# Mutating a minibinder against TATDN2

The target was putative deoxyribonuclease TATDN2 from Protostomia.

Target sequence: MWEKYLREDKVWASFGCHPHNAKDYNDNIERSLCAALEHPKVRALGEIGLDYSNRNNCLKEVQFEVFRRQLKIALMKKLPVVVHCRDAHEDGMRIICQVLPKDYTIHLHCFTDTWEWAQRWLNKFPNLYIGITNVVTFPSAKSVHEVAKNIPLDRLLLETDAPYFVPKRSPKGTRWSHPGMAIHVAEQIATLKNVPVKNVLQATRKNTQFVYNV

Starting binder: MILIILFVVGNEDQSIIVSVDKPFDDDDDDDDDEEDERRMDLILAMVRKMKKNGGKITDEEVDEIMDKFQ

A model of the two together, with the target as the first chain:
Amino acid sequence: MWEKYLREDKVWASFGCHPHNAKDYNDNIERSLCAALEHPKVRALGEIGLDYSNRNNCLKEVQFEVFRRQLKIALMKKLPVVVHCRDAHEDGMRIICQVLPKDYTIHLHCFTDTWEWAQRWLNKFPNLYIGITNVVTFPSAKSVHEVAKNIPLDRLLLETDAPYFVPKRSPKGTRWSHPGMAIHVAEQIATLKNVPVKNVLQATRKNTQFVYNV
Amino acid sequence: MILIILFVVGNEDQSIIVSVDKPFDDDDDDDDDEEDERRMDLILAMVRKMKKNGGKITDEEVDEIMDKFQ
């Protein structure tokens, strides 16, 4: 039960139906989602959105309907949204604009596309924040480097991923995504922007407080 | 449903968002729920360690926690 984890101080949750699960979304799941969103430690509706990658076998039309339904729930409950968007930027922006006011609070999660696309999102939605993960620390992640270099600090969120799978035995030195990567993400962003790391930490802390009311 | 756990660690100068994606729920097997609980317990152990250390955790501390949950 997830409730035991929410008793931990400084831990909050978000619930949503990811676009990979869009075909399974029905009225019963929606009722359960709405009930879960009433918990005081639930601070957002997400992860929701669109994924056109080959890892997702849900039809686009199904994704659109499920995305719209959840955006309407977020609007009704006055919850910020955590948006997943892969290869679907134009449709994602269009559907959000159909349902939410332009100034709605949006966390564009785990952004890995170009600065040009990041600019389009930021210009379209004045209260949108872009999340950058430990991907920014990879030397090959040139698009994410450009985003980190150029994004205004007051539009940035720091992210890490939890371990996807806990191996029973791992070689020493194996690199895993974990919460402790946060300082390394901040340091890399600070280097790319040529600013002190404290500026990155202070700005993103303020942004997190604004977006999630924590 | 997919749970994303978001948290803020440390004091005024540190915050992070931890994304916890659950695998697709195609098979409602109790074994999958047990794996998710182990993953969440692992994350909680790391968060607790970071709270003790002012928002920091060393690679050695991560390895110790990972070994404990294997």

All structures and binding outcomes below were estimated by computation, and none was measured.

## F24Y, R39N, R48W, F69Y

In the starting baseline, binder F24 touched target H20 and N21, R39 met P163 and Y164, R48 salt-bridged E8, and F69 grazed V166. Together, the mutations weakened the predicted interaction. No reliable pose emerged, possibly because shortening R39 cost its hydrogen bond to the target's Y164 backbone.

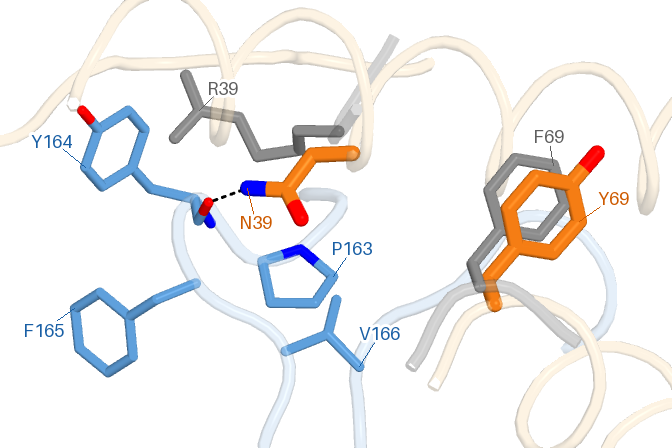
R39N and F69Y near target P163 to V166, with old side chains gray, new ones orange and target residues blue. Here and below, any dashes link polar atoms that lie close in one sampled model; the text follows the consensus of the predictions, so the two can differ.

## V8I, I16V, M40V, K51L

Binder V8 contacted target K10 and W12, I16 touched A182, M40 touched Y5, and K51 bonded with E8 and D9. The mutant was predicted to bind less tightly than the baseline. Its placement was uncertain; losing the lysine's charge or the methionine's reach may have mattered.

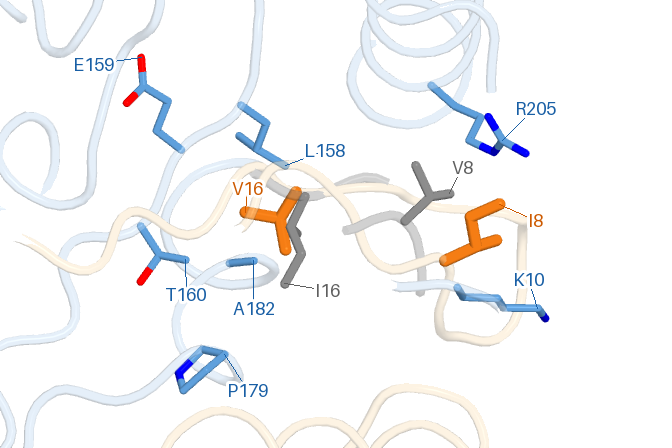
V8I and I16V near target K10 and A182.

## M1F, D21S, P23S, R48H

Binder M1 lay against target S32 and L33, D21 sat near like-charged E47, P23 touched Y164, and R48 paired with E8. Predicted binding was impaired. Without a dependable pose, the cause remained unclear.

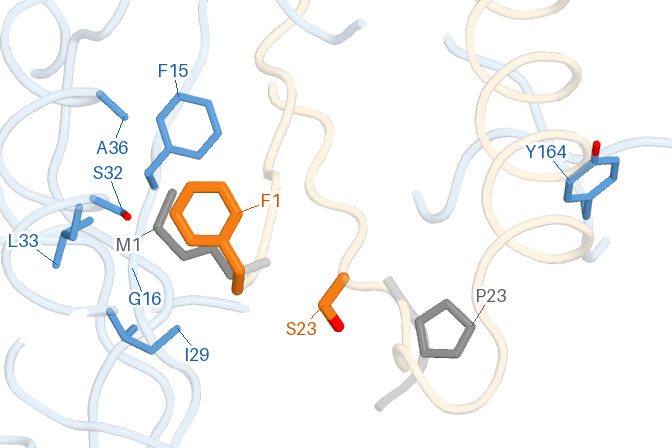
M1F and P23S near target S32, L33 and Y164.

## L3M, Q14Y

Binder loop residues L3 and Q14 touched target F15 and, faintly, R205, respectively. The pair left the predicted interaction about as strong and was not kept. Y14 reached target L201, while the binder's N-terminus lost target F15 and L33, perhaps an even trade.

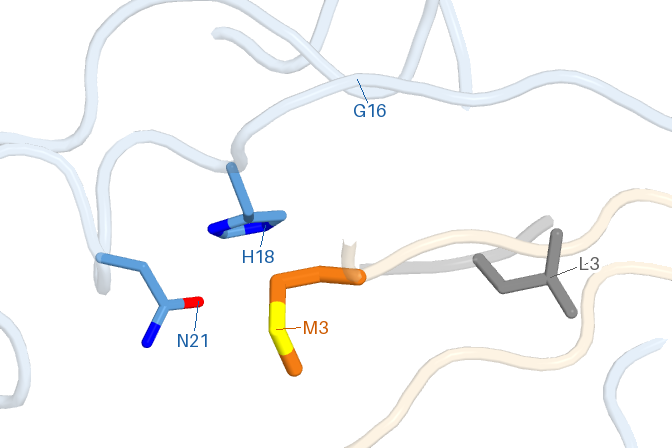
L3M near target G16 and H18, with the old binder laid onto the new pose.

## L42N, I57M

Binder L42, in the first helix, rested on target V166, and loop residue I57 on target G180. The modelled complex bound less tightly than the baseline. No convincing pose resulted; polar asparagine may have suited a hydrophobic contact poorly, though neither mutation was tested alone.

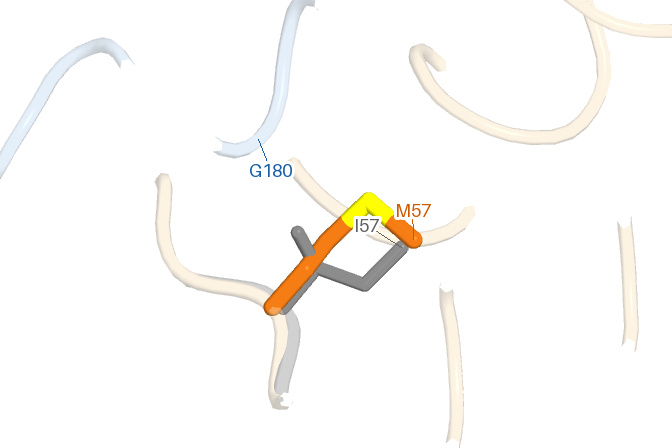
I57M beside target G180.

## F7S, Q14V

Binder F7, in the first strand, touched target V11, and Q14 grazed target R205. Predicted binding was preserved, and the baseline stayed. The pose changed, placing S7 against target R205 and T208 and V14 near target K10, which may have compensated for the missing ring.

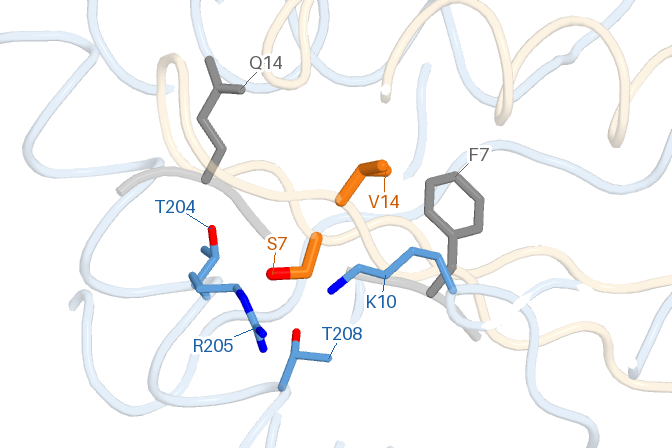
F7S and Q14V near target K10, R205 and T208, with the old binder laid onto the new pose.

## M1Q, F24W, D41G, M50R

Binder M1 touched target S32 and L33, F24 met H20 and N21, D41 bonded with K4 and Y5, and M50 covered P179 and G180. These mutations weakened the computed interaction. No trustworthy pose remained. Glycine probably removed polar bonds and loosened the helix, while arginine brought charge to a nonpolar patch.

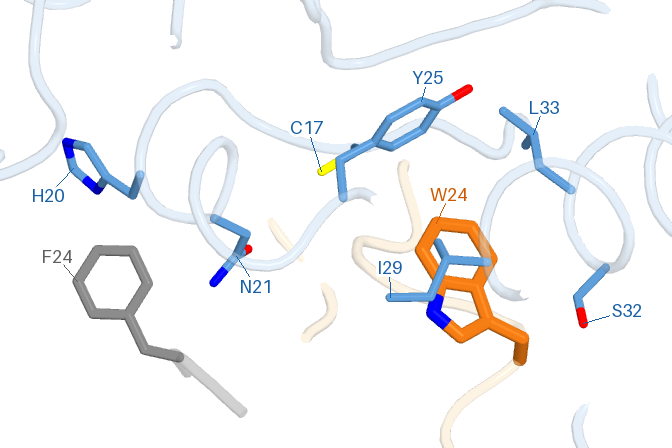
F24W near target H20 and N21, with the mutant laid onto the earlier pose.

## I2V, I16Y, R48Q, V62Q

Binder I2 contacted target G16, H18 and N21, I16 touched A182, R48 paired with E8, and V62 touched H178. The mutant was predicted to bind about as tightly as the baseline, which stayed. V2 kept its backbone bond to target G16, Y16 added target L158, and Q62 hydrogen-bonded to target G180. The R48 salt bridge disappeared, suggesting it was dispensable or compensated.

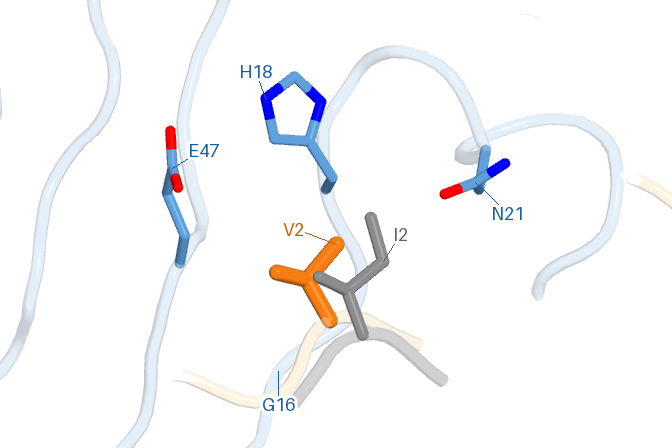
I2V near target G16, H18 and N21.

## S15Y, R48F

Binder S15, in the second strand, touched target R205 and hydrogen-bonded to T208; R48 paired with target E8. Computed binding was impaired. The binder could not be placed reliably. Since R48Q had been tolerated in combination, crowding by tyrosine or an unwelcome ring at 48 seemed likelier than charge loss alone.

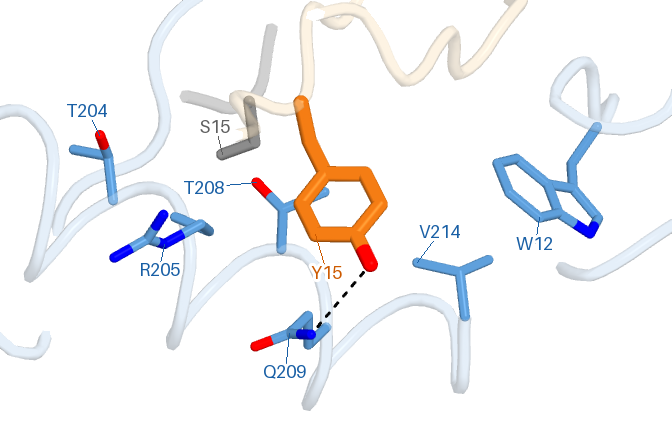
S15Y near target R205 and T208.

## I5H, N11T

Binder I5 skimmed target V11 to A13, and N11 skimmed target R205. The pair left predicted binding essentially unchanged and was dropped. In a different pose, H5 hydrogen-bonded to target H109 and T11 grazed target L201, apparently without net benefit.

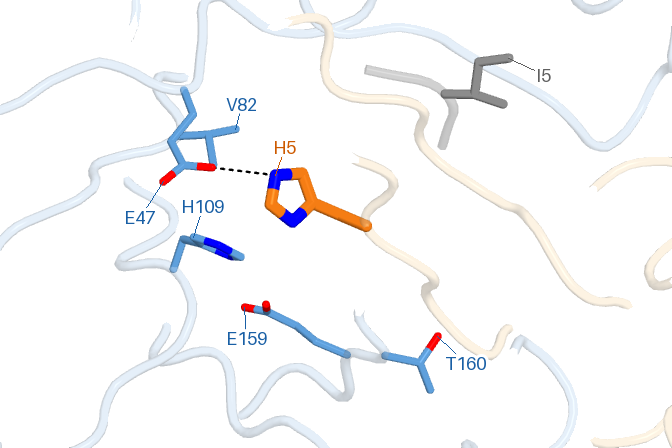
I5H near target H109, with the old binder laid onto the new pose.

## L3W, P23W

Binder loop residues L3 and P23 touched target F15 and Y164, respectively. The modelled complex bound about as tightly as the baseline, which stayed. Neither tryptophan made much contact, and binder D41 lost its salt bridge to target K4. The contacts did not explain this tolerance.

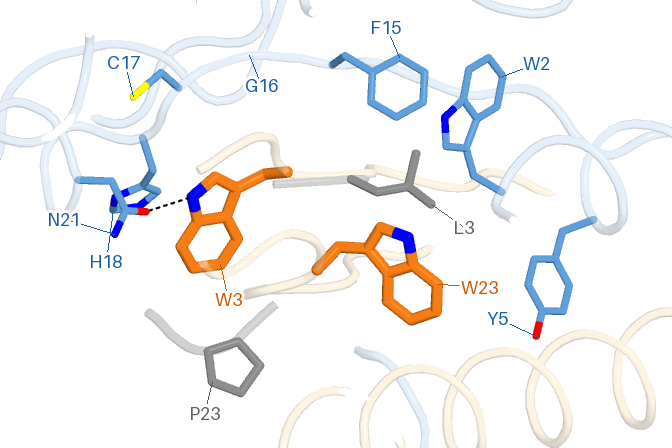
L3W and P23W near target W2 and F15.

## G10L, L44M

Binder G10, in the first strand, grazed target K10; L44, in the first helix, touched target Y5 and E8. Predicted binding was greatly improved, and this mutant became the baseline.

M44 kept both contacts and added target V11, while L10 had no steady partner. The strand slid by one residue: binder I5 and F7 replaced I4 and L6 in backbone pairing with target S14 and W12. Replacing flexible glycine may have favored this register, and methionine's reach may have helped, but their contributions were not separated.

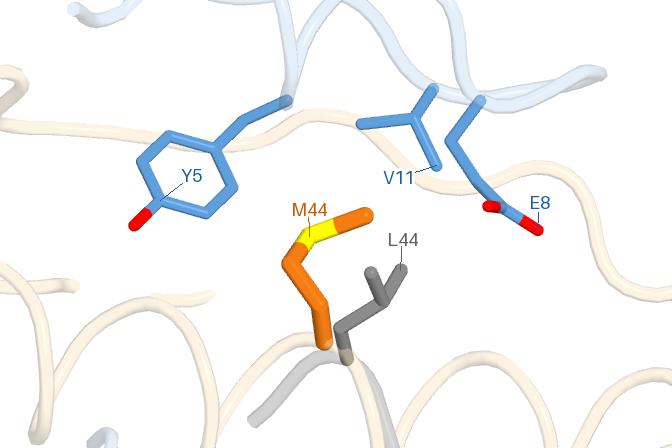
L44M near target Y5, E8 and V11.

## S15W, E35L, M40Q, Q70L

Binder S15 touched target R205, M40 touched target Y5, and E35 and Q70 lay loosely near target F165. The mutations sharply weakened the predicted interaction and were discarded. W15 added target Q209 and V214, while binder V9 lost target R205 and V214. Q40 still met target Y5, and the leucines made little contact. As with S15Y, bulk at 15 was a plausible cause, here perhaps displacing the neighboring strand.

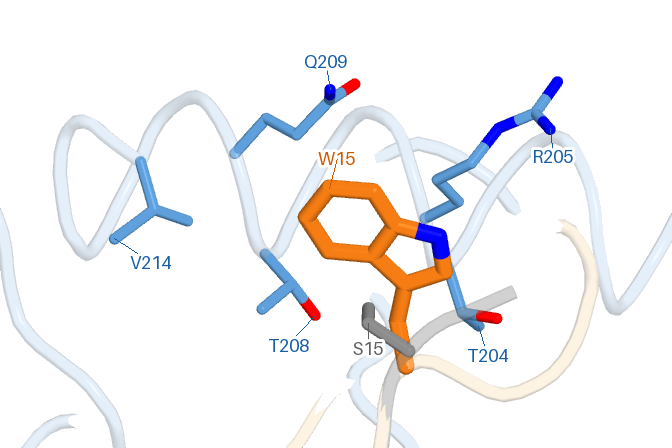
S15W near target R205, Q209 and V214.

## I16V, M66V

Binder I16 touched target P179 and A182; M66, in the second helix, touched target W176. The mutant was expected to bind about as tightly as the baseline and was not kept. V16 met target T160 and A182, and V66 met target P167 and W176, so smaller hydrophobic residues apparently sufficed.

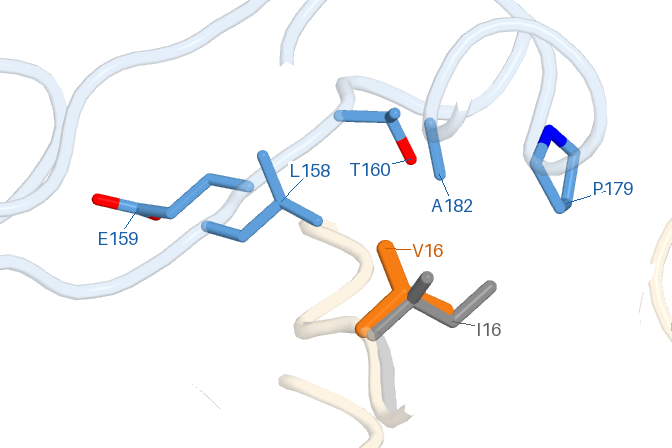
I16V near target T160, P179 and A182.

## I4T, V8I, N11F, Q14Y

Binder I4 grazed target S14, V8 touched V11, N11 grazed R205, and Q14 touched L201. Predicted binding was improved, making this the baseline.

T4 hydrogen-bonded to target G16 and touched H18. I8 paired with the target's W12 backbone and lay against A13 and Y212. F11 bonded through its backbone to target R205, and Y14 covered target I183 and L201. The strand had slid another residue, possibly fitting better. V8I and Q14Y had appeared earlier without a gain, so the benefit may have come from the other mutations or the combination.

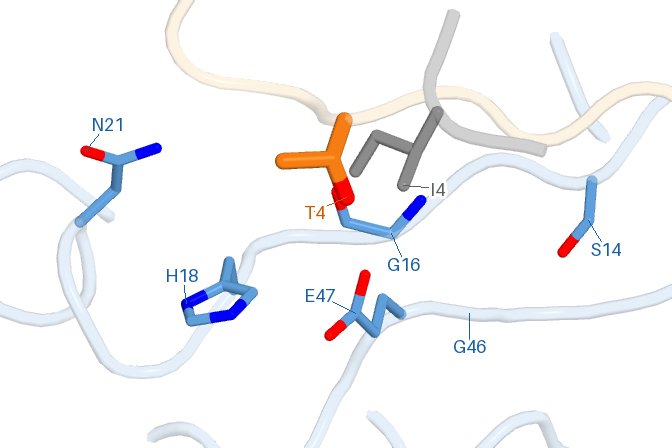
I4T near target S14, G16 and H18.

## Final design

The best design carried I4T, V8I, G10L, N11F, Q14Y and L44M. Its interface was confidently modelled, and its predicted binding was far better than at the start.

Final binder: MILTILFIVLFEDYSIIVSVDKPFDDDDDDDDDEEDERRMDLIMAMVRKMKKNGGKITDEEVDEIMDKFQ

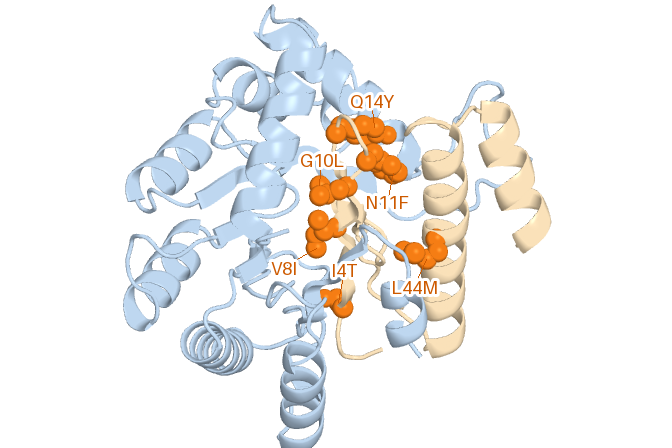
The final complex, with the target pale blue, the binder pale orange and mutated side chains as orange spheres.

## What the predictions favor

The predictions favored two binder strands pairing with the target's backbone: positions 4, 6, 8 and 10 with target G16, S14, W12 and K10, and positions 17 and 19 with target L158, T160 and A162. The preferred combination had threonine at 4, hydrophobic residues from 5 to 10, tyrosine at 14 and small, polar serine at 15.

On the helices, it placed M40, M44 and hydrogen-bonding D41 against target Y5, basic residues near target E8, and nonpolar residues at 42, 46, 50 and 66 over target P163, W176 and P179. Binder positions 3 and 16 tolerated varied sizes.

The predictions argued against large rings at 15 and, more tentatively, polar replacements at 40, 42 or 50 and glycine at 41, although each was tried only alongside other mutations.